# Shaping a minibinder for an acyl-CoA thioesterase

A phenylalanine on a β-strand marks this site on an acyl-CoA thioesterase from Chitinophagaceae, next to a helix bearing two adjacent glycines. All structures and binding outcomes here are computed rather than measured.

Target sequence: MRPSVFPRGFFYSLFKTNRLQTTAKQNMMKLINKKICMTKDIGIHGNVFGGILMSWIDEAAAAYATEFCCTPNMVTLRVGEMLFKKPLKVGNHVRVYGEVGHLGNTSITLNIEARKYNVYSGEDTVVCTTSITFVRIDDDGNPTPIGESVRKRYLEQSTETSFTD

Starting 66-residue binder: SVEELIEEIRRRFRGKADFEAEISDGRLRMEFKLPDGREITVVLPASDFEAIRSVADYIERFARRR

Computed backbone of the complex, before any changes:
């Protein structure tokens, strides 16, 4: 039940409020990149080009996937429904968050959120969401299994999430 | 018009990808299926022509990468 070295109420308090649950869920998505929207990234109406945001997301997701899978030999297979929710302007801070949504035999699917970060308040607003699937490949370009140690780490992360719920 | 832009994108991707587009509730959903099996789906406001063109530009470059 609860650990013997902790008061009974400690874990109950951690799981009692929606604020704690919401914070824990947000903390499970990792910050995987930061950008500031620059003059070079905007169109004539002052909005960041959608394709620029796509490229930021793709590059950040690829970096995270290759790091998580301990191999540079991964290719993008699928960009799931990429939903552009809100515009970005010059000077906006953009934070890209990711988490492993599914680990397949030869593939990894990341859940991605791009968020506009307010440097004054510290609050985030989701501006784009997607899922991206990468496949591990061998030297000939054929799909090859994700390493067993990676799968064990993925399962350990899932156990930590369950513990906090 | 967004319909003209969709037809422009369809012409750009002829022979490069299977392209489908659907407008619903002011949003444009675009699906691209590349010959090598890669797939991309994007949903954005149908009124934002700059974003639509920019996304199409990126996807064309993405299709050239392997």
């Amino acid at each position: 039940m609860r650990p013997s070295v902790f008061p009974r109420g400690f874990f109950y308090s951690l799981f009692k409020t929606n604020r704690l649950q919401t914070t824990a869920k947000q903390n499970m998505m990792k910050l995987i990149n930061k950008k500031i929207c620059m003059t070079k990234d905007i169109g004539i109406h002052g909005n960041v080009f959608g394709g620029i945001l796509m490229s930021w997301i793709d590059e950040a997701a690829a970096a995270y996937a290759t790091e998580f899978c301990c191999t540079p030999n991964m290719v993008t297979l699928r960009v799931g429904e990429m939903l552009f929710k809100k515009p970005l302007k010059v000077g906006n801070h953009v934070r890209v968050y990711g988490e492993v949504g599914h680990l397949g035999n030869t593939s990894i699917t990341l859940n991605i959120e791009a968020r506009k970060y307010n440097v004054y308040s510290g609050e985030d607003t989701v501006v784009c969401t997607t899922s991206i699937t990468f496949v591990r490949i061998d030297d000939d370009g054929n799909p090859t299994p994700i390493g067993e140690s990676v799968r064990k780490r993925y399962l350990e992360q899932s156990t930590e999430t369950s513990f906090t719920d | 018009s967004v319909e003209e832009l969709i037809e422009e994108i369809r012409r750009r991707f002829r022979g490069k990808a299977d392209f489908e587009a659907e407008i619903s509730d002011g949003r444009l959903r675009m699906e691209f299926k590349l010959p090598d099996g890669r797939e991309i789906t994007v949903v954005l406001p149908a009124s934002d022509f700059e974003a639509i063109r920019s996304v199409a530009d990126y996807i064309e470059r993405f299709a050239r990468r392997r």

Each candidate adds mutations to the best binder so far, called the reference.

## T41V/A51L

What happens to binding with T41V/A51L? It is predicted to improve. On the binder's second helix, Ala51 only grazes target Gly50, whereas Leu51 reaches target Phe84, plausibly burying more hydrophobic surface. On the third strand, Val41 keeps threonine's backbone hydrogen bonds to target Val79 and Met82. Both mutations carry forward.

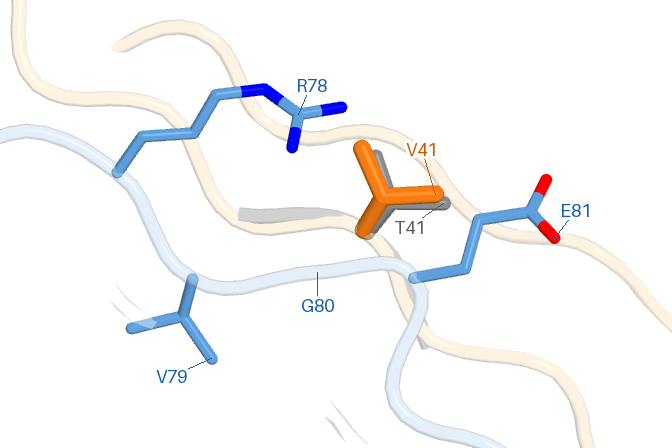
T41V beside target Val79 and Glu81, with the old side chain gray, the new one orange and target residues blue. These views use one predicted model apiece and draw its polar contacts as dashes; a bond that most other predictions lack is treated as absent in the text.

## E39W/I59M

Would binding suffer with E39W/I59M? Yes, badly, the prediction says. Binder Trp39 keeps the strand pairing but cannot replace glutamate's salt bridge to target Arg78. In the helix, Met59 loses most of isoleucine's contact with target Met54. Either loss could matter.

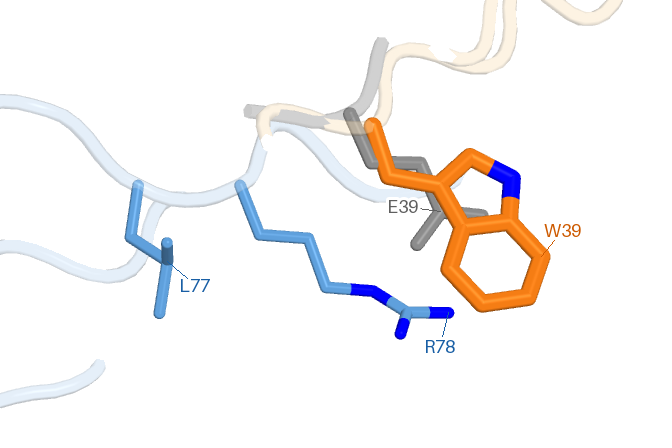
E39W beside target Leu77 and Arg78.

## E50I/S54R

What is E50I/S54R likely to do? It sharply diminishes predicted binding. Binder Glu50 hydrogen-bonds to the target backbone at Ile44, as Ser54 does at target Gly50 and Gly51. Neither replacement keeps these bonds, and arginine may be too long to nestle against the glycines.

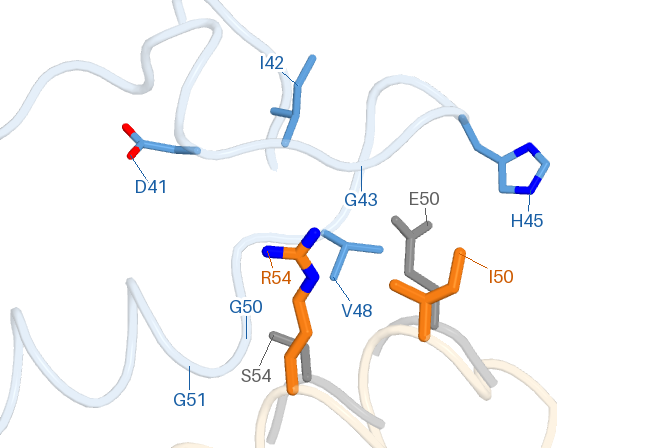
E50I/S54R near target Gly43, His45 and Gly51.

## E50Q/R65Y

Would E50Q/R65Y be expected to raise or lower binding? Neither, most likely, so the reference stands. Binder Gln50 gives up glutamate's hold on the target's Gly43–His45 loop, and Tyr65 loses arginine's salt bridge to target Asp58. Those contacts appear dispensable.

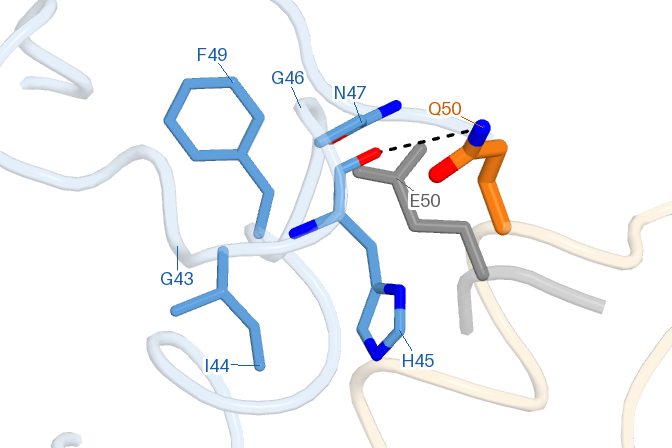
E50Q beside the target loop from Gly43 to Asn47.

## V42I/V55S

Is binding tighter, looser or the same with V42I/V55S? Much looser, as modelled. Binder Ile42 adds contact with target Met54, but Ser55 loses valine's packing against target Gly50 and Phe84. A small polar residue probably suits this greasy patch poorly.

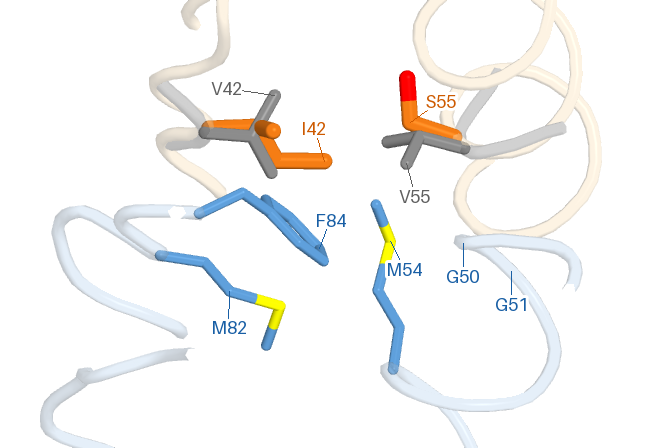
V42I/V55S among target Gly50, Met54 and Phe84.

## I40V/V41T

Is I40V/V41T harmful or helpful? Neither, by prediction, and it is not kept. Binder Val40 still rests on target Val79, and Thr41 preserves the backbone pairing. Tolerance of threonine's return hints that Leu51 supplies the earlier gain.

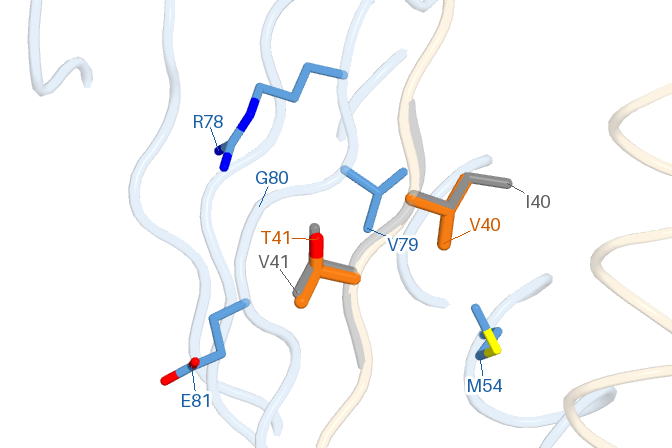
I40V/V41T near target Val79 and Glu81.

## V43S/S54G

What happens if we go with V43S/S54G? Predicted binding is roughly unchanged, and the reference stays. Binder Ser43 loses valine's contact with target Leu83 but retains its backbone bonds. Gly54 surrenders serine's bonds to the target glycines, suggesting these are optional.

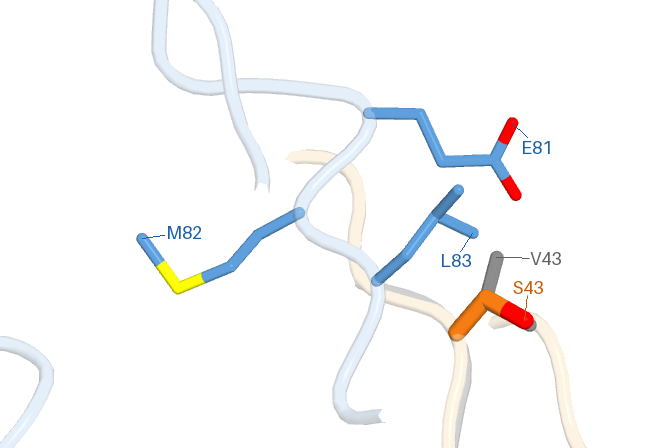
V43S near target Glu81 and Leu83, with the old binder laid onto the new pose.

## L44N/F62V

If L44N/F62V were made, would binding suffer? Yes, a large drop is predicted. On the binder strand, polar Asn44 only brushes target Phe84, where leucine sits snugly. In the helix, Val62 loses phenylalanine's contact with target Thr76. Both mutations probably reduce burial.

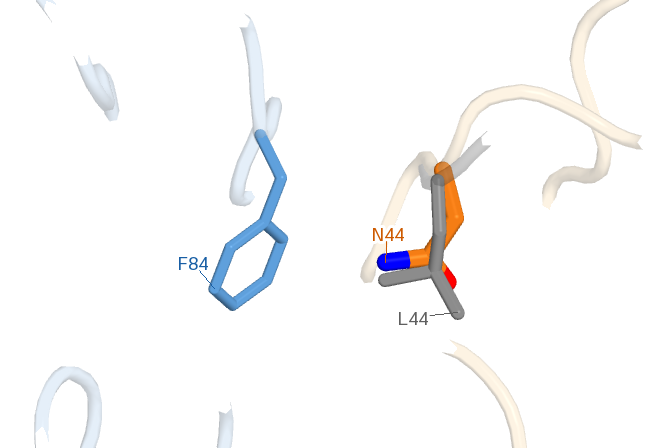
L44N beside target Phe84.

## R29E/V42H

What should R29E/V42H do to binding? It is predicted to weaken it greatly. Binder Arg29 pairs with target Glu81, which glutamate might repel, and Val42 lies against target Phe84, where histidine may be too polar. The candidate cannot be placed reliably on the target, so both explanations are tentative.

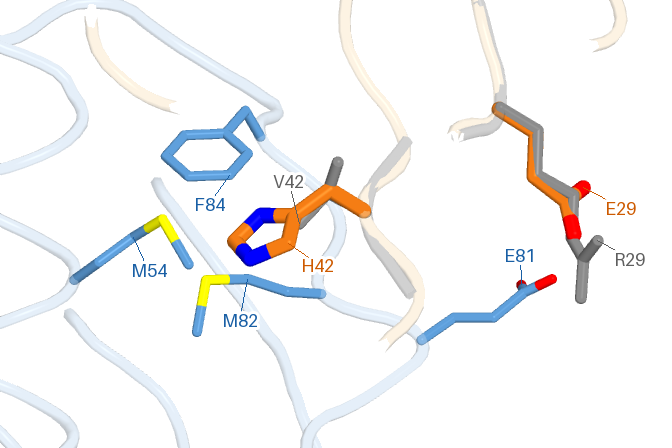
R29E/V42H laid onto the earlier design's pose, near target Glu81 and Phe84.

## E50G/Y58W

Relative to the reference, would E50G/Y58W raise or lower predicted binding? Raise it. Binder Trp58 covers target Gly51, Met54 and Ser55, as tyrosine does, but trades a hydrogen bond to target Asp58 for packing there and a bond to Ser55. Binder Gly50 sheds glutamate's loop contacts, while binder Arg53 and Asp57 engage target His45. Either change could help, and this candidate becomes the reference.

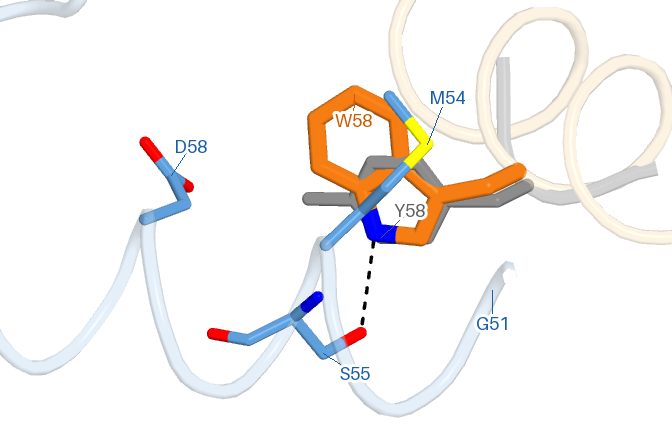
Y58W against target Gly51, Met54, Ser55 and Asp58.

## R29Y/V55L

What is the verdict on R29Y/V55L: tighter, looser or the same? Far looser, by prediction. Binder Tyr29 forfeits the salt bridge to target Glu81. Leu55 additionally reaches target Met82, but binder Val42 loses target Phe84, perhaps through crowding.

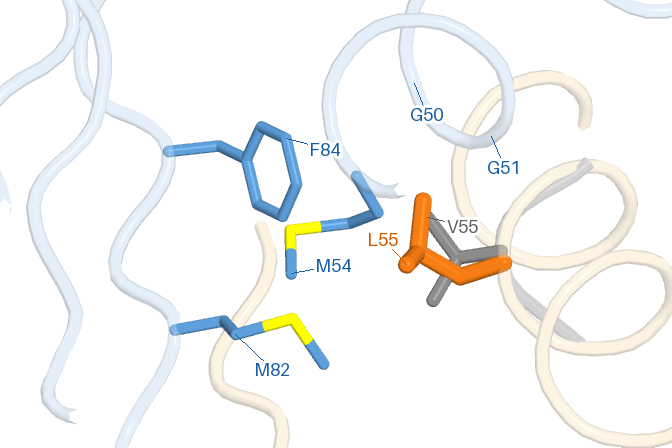
V55L among target Met54, Met82 and Phe84.

## G50L/F62S

Does G50L/F62S help or harm? It greatly harms modelled binding. Binder Leu50 finds no lasting partner, and the neighboring contacts with target His45 disappear. Ser62, much smaller than phenylalanine, lets go of target Thr76.

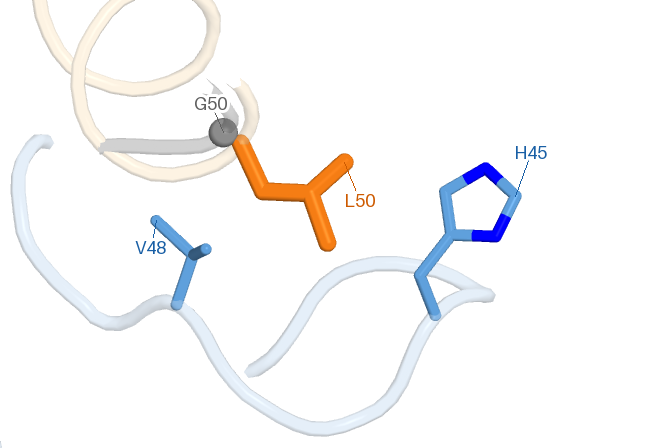
G50L near target His45 and Val48.

## L51K/F62W

How does binding respond to L51K/F62W? It is predicted to become much weaker. Binder Lys51 meets target Gly50 in place of leucine's partners, Val48 and Phe84, which probably suit a charge poorly. Trp62 keeps contact with target Thr76, though its bulk may also carry a cost.

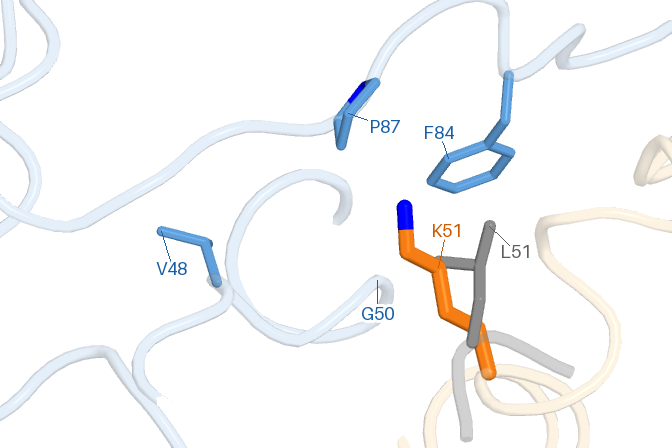
L51K near target Val48, Gly50 and Phe84.

## E39D/F62L

Would E39D/F62L make binding suffer? Yes, heavily, as computed. Binder Asp39 loses a backbone bond to target Leu77, and binder Val43 loses one to target Phe84, suggesting that the pairing frays at both ends. Leu62 still meets target Thr76.

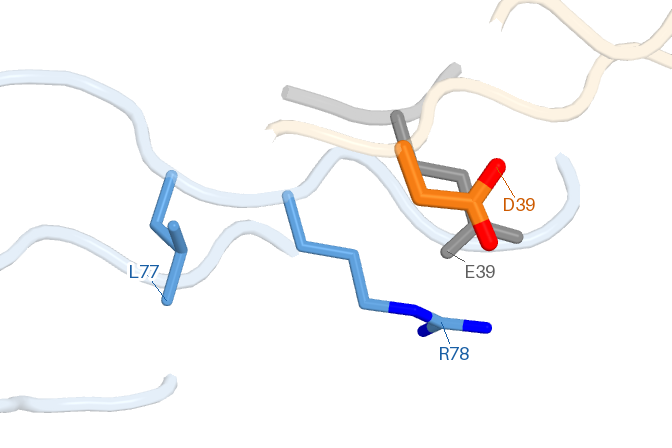
E39D beside target Leu77 and Arg78.

## R27W/I40V

What is the likely effect of R27W/I40V? It enhances predicted binding. On the binder's second strand, Trp27 exchanges arginine's hydrogen bond to the backbone of target Phe84 for hydrophobic packing on Leu83. Val40 simply keeps contact with target Val79, so tryptophan is the likelier contributor. Both mutations join the reference.

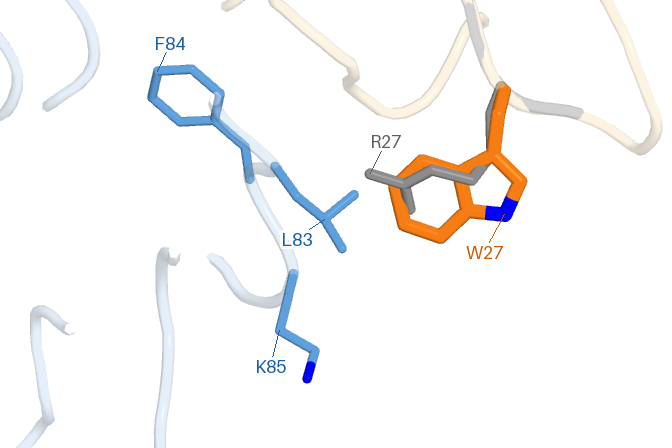
R27W beside target Leu83, Phe84 and Lys85.

## L51S/V55S

Should we expect L51S/V55S to raise or lower binding? Lower it, the prediction says. Both binder positions give up close packing on target Phe84. Ser51 gains a hydrogen bond to the backbone of target Gly50, apparently too little compensation.

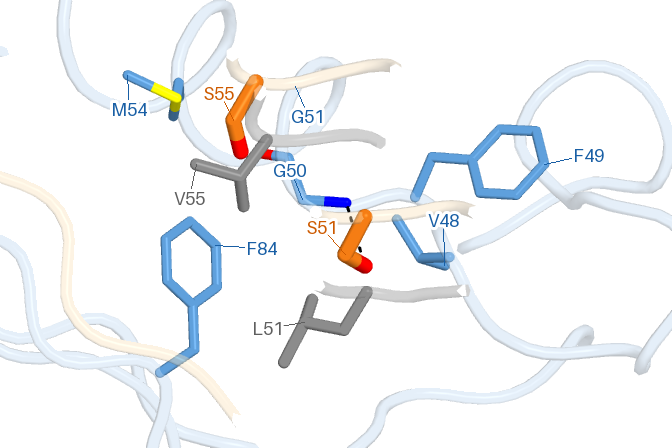
L51S/V55S near target Gly50, Met54 and Phe84.

## G50M/F62S

Tighter, looser or the same with G50M/F62S? Modelled binding is much looser. Binder Met50 only skims target His45, which binder Arg53 and Asp57 release. Ser62 again loses target Thr76, and the two effects cannot be separated.

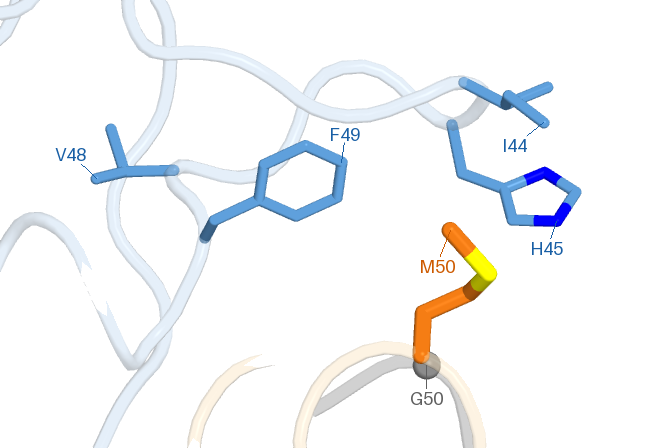
G50M near target His45 and Val48.

## G50E/W58Y

Is G50E/W58Y harmful or helpful? Harmful, according to the prediction. Binder Glu50 regains its loop contacts, but Arg53 and Asp57 lose target His45, and Tyr58 lacks tryptophan's hydrogen bond to target Ser55. This reversal supports the glycine and tryptophan as a pair.

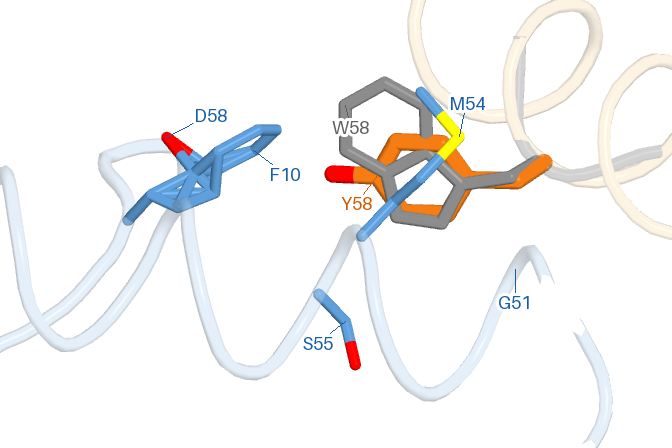
W58Y near target Met54, Ser55 and Asp58, with the old binder laid onto the new pose.

## What this target wants

The best design is the R27W/I40V candidate, which carries R27W/I40V/T41V/E50G/A51L/Y58W in all and is predicted to bind far better than the start.

Final sequence: SVEELIEEIRRRFRGKADFEAEISDGWLRMEFKLPDGREVVVVLPASDFGLIRSVADWIERFARRR

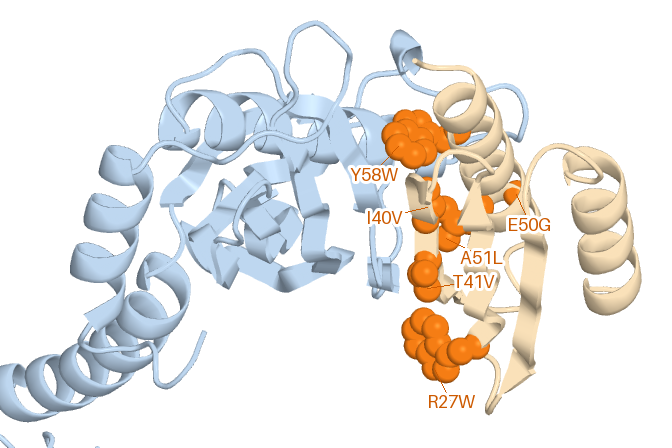
The final complex, with the target pale blue, the binder pale orange and side chains that differ from the start as orange spheres.

The predictions favor a binder strand whose positions 39, 41 and 43 pair with the target backbone from Leu77 to Phe84. Around target Phe84, they favor aliphatic side chains: binder Val42, Leu44, Leu51 and Val55. Binder aromatics cover the flanks, with Trp27 on target Leu83, Trp58 on the target helix and Phe62 on target Thr76. Binder Arg29 and Glu39 complement target Glu81 and Arg78, while glycine at binder position 50, together with Trp58, may let Arg53 and Asp57 reach target His45.

The predictions disfavor polar residues in the aliphatic cluster, loss of the charge pairing at binder positions 29 and 39, and replacement of Phe62. Every candidate changes two residues at once, so each of these single-position lessons remains an inference.